A nanobody against a Burkholderiaceae DUF3331 protein

The target chain ends in a leucine, a greasy side chain just beyond a short helix, and our starting nanobody gathers around it. The target is a DUF3331 domain-containing protein from Burkholderiaceae. Every structure and binding effect here is computed, so however plausible, none is a measurement.

Here is the target: MQTLAPAANGMRITILESSGDRLLVRWVESGKCHFGEQRWRLGIASRSGTCALSGQYIRRGQMVYRPAERPRPPNHTAMIAPEALAQRL

And here is the starting nanobody: DVQLVESGGGVVQPGGSLRLSCVASGYTGNLNVYGWYRQAPGKEREKVAHIITPRYIYYADSAKGRFTISRDESKNTVYLQMNSLRPEDTAAYYCRALNVATGSTYWGQGTLVTVSS

Structure prediction before any mutation:
């Protein structure tokens, strides 16, 4: 899985599927939460932050992938920049 | 196994338009990020555009305002609409695809665009 993020201790992120505006993400955050298959959708960043995959800066208002699960999951503030998916292109 | 086949290249006069197509075949699951590249004689290959989703598209400065990348997912086809063509757009144009889950990339064999009077 070439898109795993090295950015945080005890965290492993895998992109399982990508289709249209949707991702299916495996999210393993030791001591906090695990999602074997979590649905994410393209939306707008409500705050600045960093991409969970690449660590790149994300500006408020930027288009990003965010968790789209209900009820709100523990990692609801996590973001993935679309550019992180295309780094090898 | 994945194959990308470009078509739609040809000879046009300056100011003209062309529409390039790239058809993906074989195992195309998770083949969702596409780019168009070009290489003029004696020059390095350069990215022209890429598409991650219909709502997230990148254009090189040389293409902005003149070229449009789009995708028809039902046909596994990516397009490059090229308008207001100039002689400096003369190049071989290549489609590239990325499988996001595996990180594998694929190239087409190219289609030639010549812009001359």

We number each chain sequentially, with no antibody scheme. That leucine is target Leu89. Binder Val33, His50 and Arg96 pack against it, while framework Tyr37 and Lys47 hydrogen-bond to its backbone. CDR1 meets target Ser18, CDR2 stretches from Asp21 to the helix at Pro82 and Glu83, and CDR3 reaches Ile15 and Arg88. Mutations are always in the binder, and each variant is built on the running best and compared with it.

We begin with Ile52Phe + Ala97Thr. In CDR2, Ile52 rests on target Pro82 and Ala86, while CDR3's Ala97 grazes Leu89. The pair is strongly disfavored by the calculation, and no reliable pose emerges. A ring may be too bulky against the helix, but we cannot separate the two mutations.

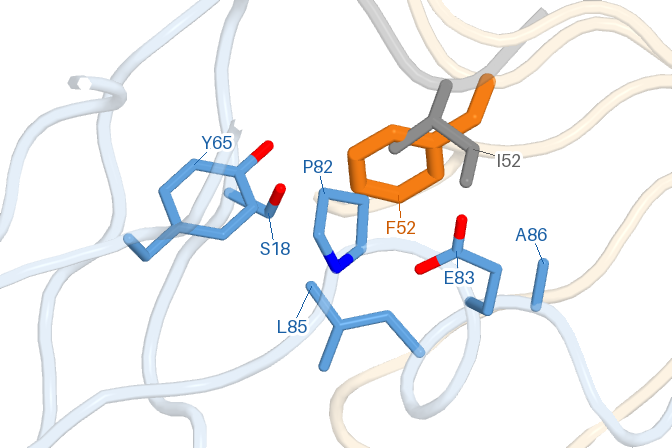
Ile52Phe near target Pro82 and Ala86, with the old side chain gray, the new one orange and target residues blue. Each close-up shows one of several predicted models, with close polar atoms joined by dashes; the discussion ignores those that don't recur across predictions.

Tyr56Arg replaces a CDR2 ring that lies on target Met63, Pro82 and Glu83 and hydrogen-bonds to that glutamate. It is predicted to diminish binding sharply, leaving no trustworthy pose. Arginine could in principle pair with Glu83, but that apparently cannot replace the ring's packing.

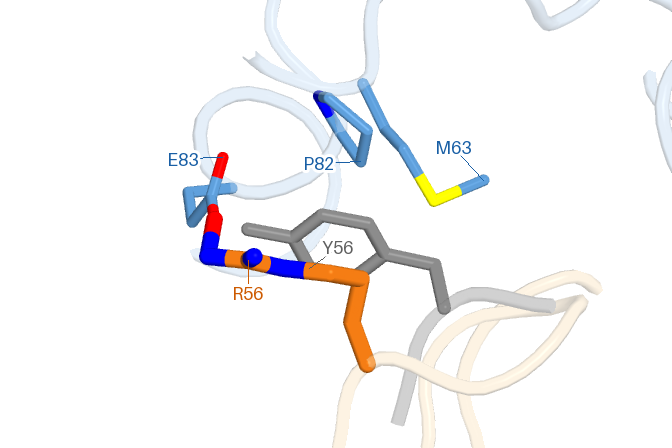
Tyr56Arg beside target Met63, Pro82 and Glu83.

Now take Tyr34Ile + Thr53Arg. Tyr34 of CDR1 only brushes target Leu89, and Thr53 of CDR2 packs against Gly20, Asp21 and Leu42, with a hydrogen bond to Asp21. This variant is far inferior by the score and has no dependable pose. Arginine may crowd the target loop, though losing the tyrosine could matter as much.

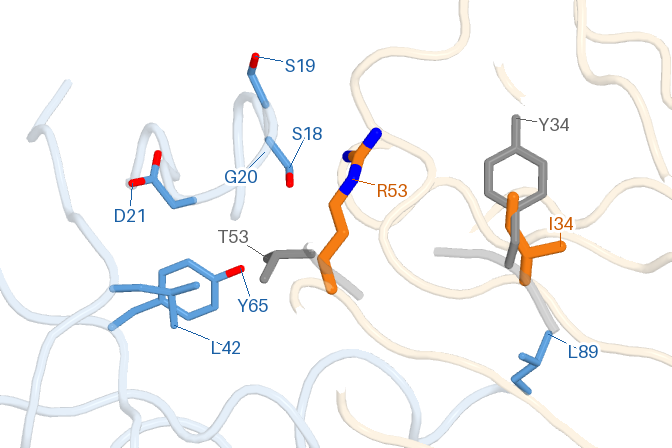
Tyr34Ile + Thr53Arg, with target Gly20, Asp21, Leu42 and Leu89.

Gly29Ser + Asn32Phe alters CDR1. Gly29 has no consistent target contact, while Asn32 lies against target Ser18 and hydrogen-bonds to its backbone. The calculation favors the pair, which becomes the running best. Neither new side chain holds a steady contact, but binder Leu31 now packs on target Leu16 and Glu17, and Asn30 switches to a backbone-to-backbone bond with Ser18. Binder Arg55 loses its bond to Leu42, and Val100 leaves Ser18. The loop seems to resettle, and neither mutation alone can take the credit.

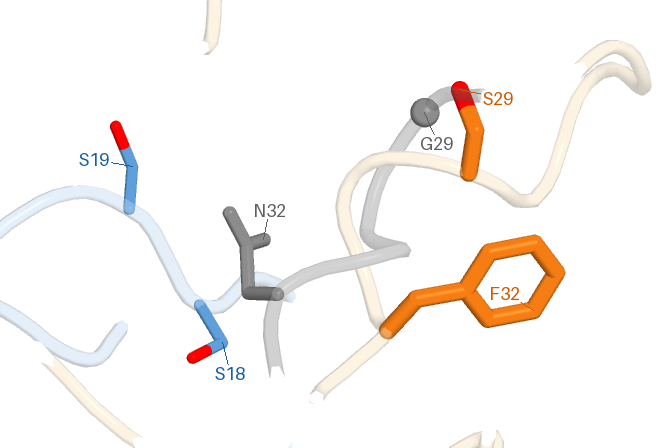
Gly29Ser + Asn32Phe beside target Ser18 and Ser19.

Tyr56Asp again removes the ring that covers target Met63 and Pro82 and bonds to Glu83. It is predicted to be very harmful, and no convincing pose is found. Aspartate offers little packing surface and probably repels Glu83. With both charges disfavored, the ring itself looks valuable.

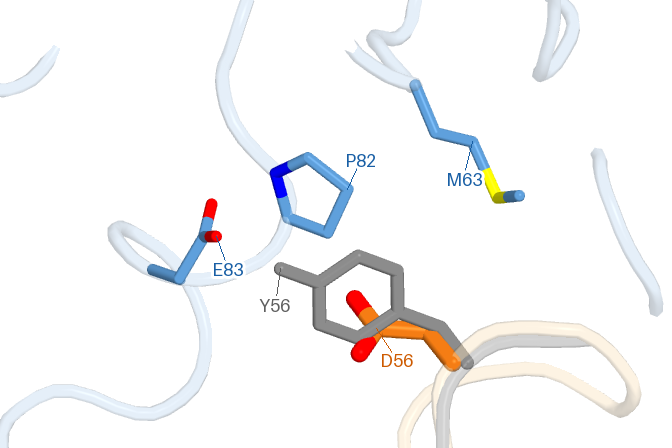
Tyr56Asp laid onto the earlier design's pose, by target Met63, Pro82 and Glu83.

Gly35Tyr adds a ring at the end of CDR1, where the glycine scarcely reaches target Leu89. By the score, the result is inferior. The nanobody docks differently, with Tyr35 just skimming target Gly20 and Asp21, which suggests that the original arrangement has no room for it.

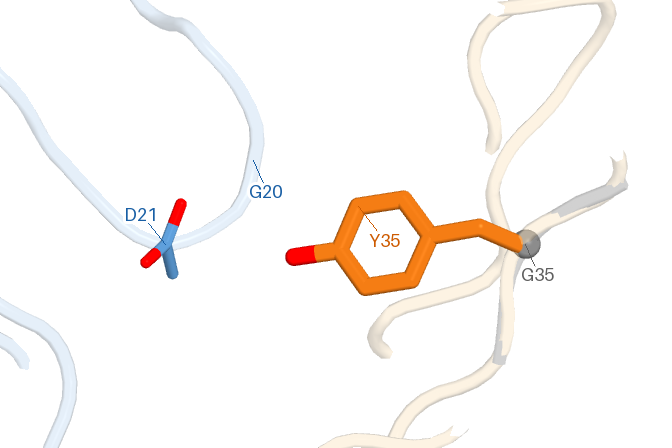
Gly35Tyr near target Gly20 and Asp21, with the old binder laid onto the new pose.

In CDR3, Ala101Tyr enlarges a residue that lightly touches target Gln2, Thr3, Leu4 and Ile15. The calculation disfavors it heavily and settles on no credible pose. Tyrosine is probably too large for this spot.

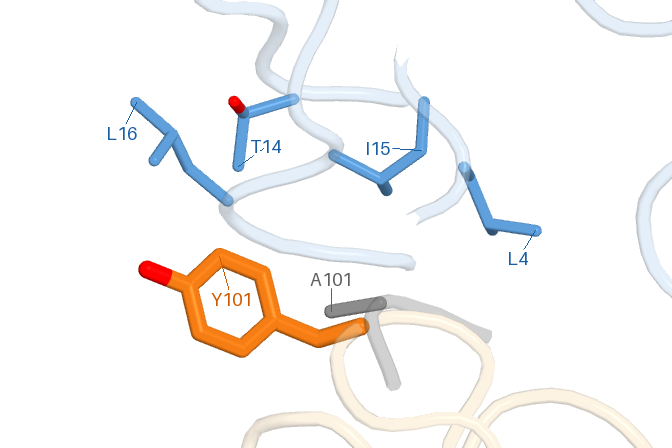
Ala101Tyr laid onto the earlier design's pose, near target Leu4, Thr14, Ile15 and Leu16.

Thr53Gly removes a side chain that now packs on target Gly20 and hydrogen-bonds to Asp21. This is predicted to boost binding greatly, and we carry it forward. Gly53 hardly meets Gly20, and the gains appear in CDR1. Binder Phe32 packs on target Ser18, and Asn30 bonds to both its side chain and backbone, giving up the backbone-to-backbone link, while Leu31 leaves Leu16 and Glu17. Less bulk, or glycine's flexibility, may let the neighboring loops seat better.

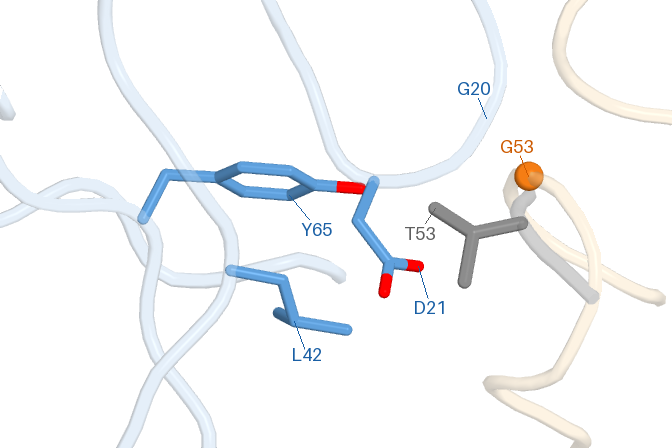
Thr53Gly with target Gly20, Asp21, Leu42 and Tyr65.

Next comes Tyr56Ile + Ala97Val. The tyrosine still covers target Met63, Pro82 and Glu83, and the alanine grazes Leu89. Together they are predicted to be harmful. Ile56 keeps Met63 and Pro82 but trades Glu83 for Leu42, and Val97 stays marginal. Binder His50 loses its bond to Glu83 and its packing on Leu89, and Asn30 loses its bond to the Ser18 side chain. Hydrophobicity alone may not suffice at position 56, although the valine could share the blame.

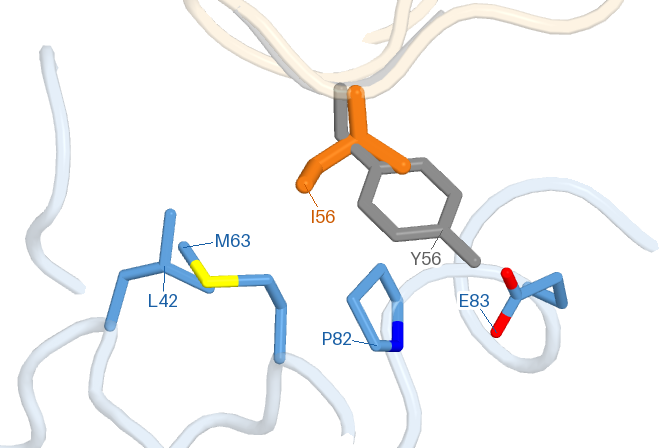
Tyr56Ile among target Leu42, Met63, Pro82 and Glu83.

In Tyr34Ile + Ala101Asp, the tyrosine only brushes target Leu89, and the alanine now shares a backbone hydrogen bond with Gln2. The score puts this variant far below the running best. Ile34 still just brushes Leu89, while Asp101 lacks the Gln2 bond and hovers by Thr14 through Glu17. Binder Glu73 gains a bond to Ser19, but Asn30, Phe32 and Val33 lose packing on Glu17, Leu85 and Ala86, respectively. An acid near Glu17 is a plausible liability, though Tyr34Ile may also be responsible.

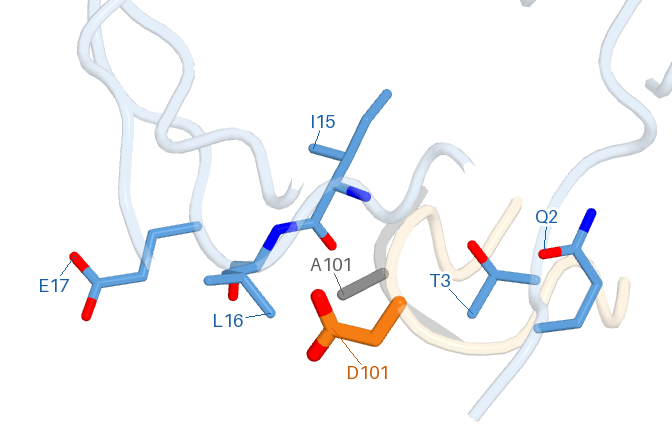
Ala101Asp near target Gln2, Ile15, Leu16 and Glu17.

Asn30Gln + Phe32His takes us back to CDR1. Asn30 packs on target Glu17 and bonds to Ser18, and Phe32 by now nestles among Ser18, Ser19, Leu23, Tyr65 and Leu85. Predicted binding diminishes greatly. Gln30 bonds to the Leu16 backbone instead. His32 bonds to Ser18 and Tyr65 and still packs on Ser18 and Leu23, but loses Ser19 and Leu85. The longer amide may overshoot, or the polar ring may suit this partly greasy pocket poorly.

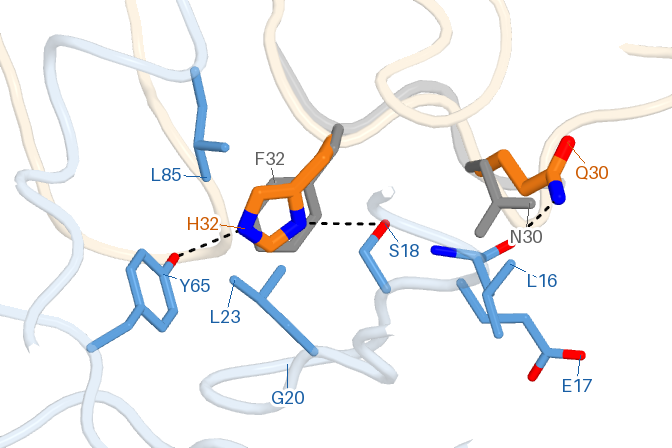
Asn30Gln + Phe32His with target Leu16, Ser18, Leu23, Tyr65 and Leu85.

Thr102Ile changes a CDR3 residue in faint contact with target Gln2. It is predicted to be harmless but no help, so we keep threonine. Ile102 skims Met1 and Gln2, and binder Val100 slips off Ile15. The position seems too peripheral to matter much.

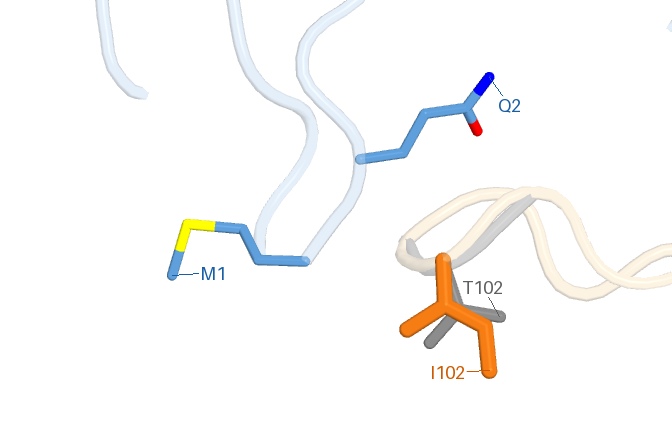
Thr102Ile beside target Met1 and Gln2.

With Tyr34Asn, the tyrosine that brushes target Leu89 changes on its own. The calculation strongly disfavors it. Asn34 touches Leu89 just as lightly, and binder Val100 loses Ile15, but the previous variant lost that too, so contacts do not explain the drop. The ring may support the nanobody's own loops, which would also fit both Tyr34Ile variants.

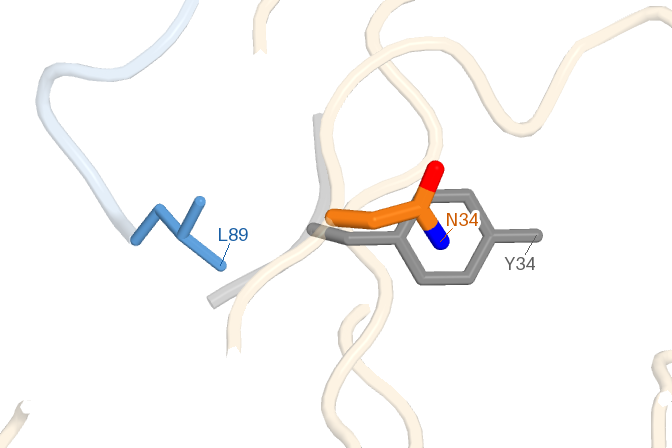
Tyr34Asn beside target Leu89.

Arg55Asn replaces the CDR2 residue that forms a salt bridge with target Asp21 and packs on Leu42. The variant is much inferior by the score. Asn55 barely reaches Leu42, the bridge is gone, and binder Val100 again leaves Ile15. Both the charge and the length of arginine probably count here.

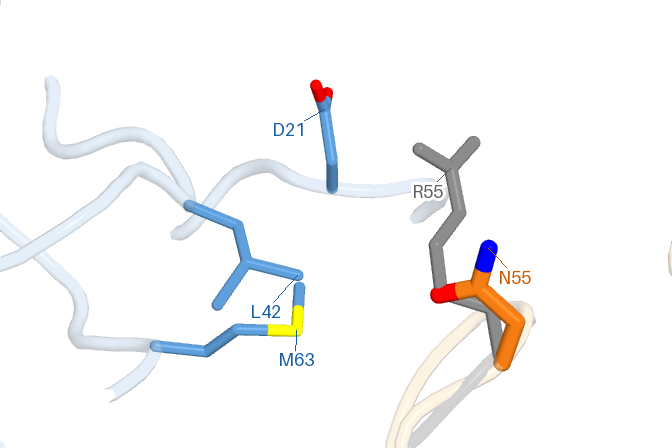
Arg55Asn with target Asp21, Leu42 and Met63.

Ala101Val modifies the residue whose backbone bonds to target Gln2. It is predicted to be helpful and joins the running best. Val101 keeps that bond and packs on Ile15, Leu16 and Glu17, as binder Val100 lets go of Ile15. A compact nonpolar branch seems to fill space that alanine leaves open, without tyrosine's bulk or aspartate's charge.

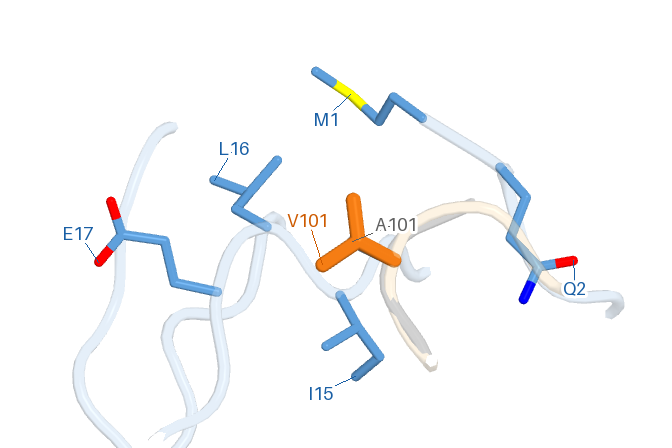
Ala101Val with target Gln2, Ile15, Leu16 and Glu17.

Ile52Lys puts a charge where isoleucine lies on target Pro82, Glu83 and Ala86. The prediction is that binding diminishes severely, with no reliable pose. Despite the nearby glutamate, burying lysine against this largely nonpolar helix face is probably costly.

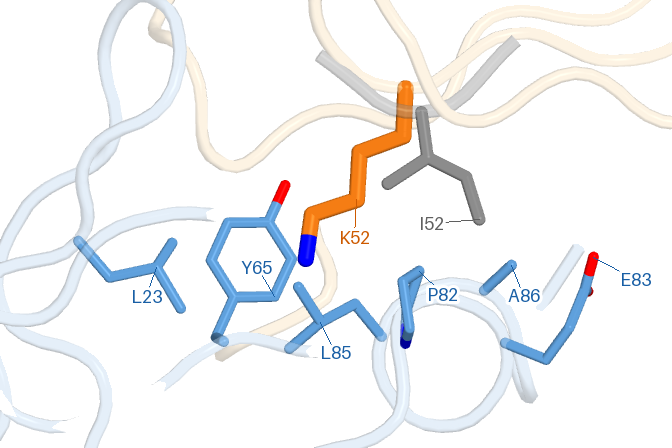
Ile52Lys laid onto the earlier design's pose, by target Pro82, Glu83, Leu85 and Ala86.

Ile52Val shortens that same side chain on target Pro82, Glu83 and Ala86. The score is essentially unchanged, and isoleucine stays. Val52 packs on Pro82 and Leu85, while binder His50 picks up Ala86. Either modest branched hydrophobe appears to fit.

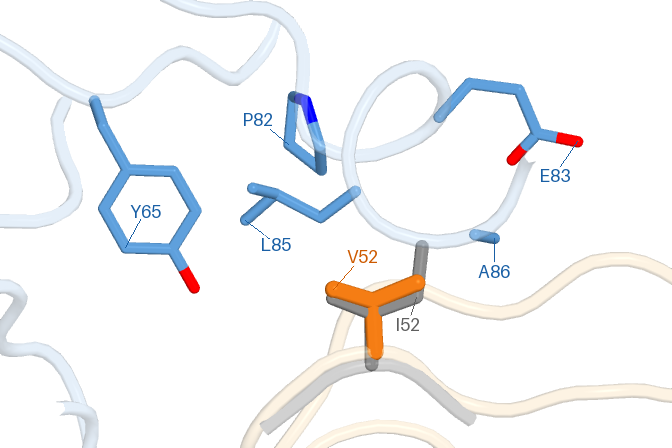
Ile52Val by target Pro82, Glu83, Leu85 and Ala86.

The best design overall therefore carries Gly29Ser + Asn32Phe + Thr53Gly + Ala101Val. It is far superior to the start by the score, and its interface is predicted with confidence.

Its sequence is: DVQLVESGGGVVQPGGSLRLSCVASGYTSNLFVYGWYRQAPGKEREKVAHIIGPRYIYYADSAKGRFTISRDESKNTVYLQMNSLRPEDTAAYYCRALNVVTGSTYWGQGTLVTVSS

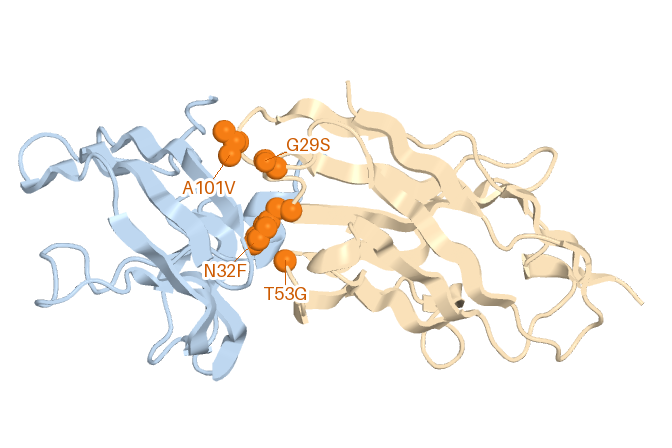
The whole final complex, with the target pale blue, the binder pale orange and side chains that differ from the start as orange spheres.

So what does this target want? The predictions favor nonpolar cover for its helix, with isoleucine or valine at binder position 52 and tyrosine at 56. They favor arginine at 55 opposite target Asp21, glycine at 53 beside the target's Gly20 loop, and valine at 101 against target Ile15 through Glu17. Around target Ser18, they favor binder Asn30 for hydrogen bonds and Phe32 for packing toward Leu23, Tyr65 and Leu85, although neither was tested alone. The target's tail is held by binder Val33, Tyr37, His50, Arg96 and Leu98 at Leu89, and by Gly103 and Thr105 at Arg88, none of which was varied.

The calculation disfavors charge at binder position 56, lysine at 52, tyrosine at 35 or 101, and giving up Arg55 or Tyr34, even though that tyrosine hardly touches the target. Throughout, the predictions favor side chains sized to their space over large ones or ones that merely offer a complementary charge.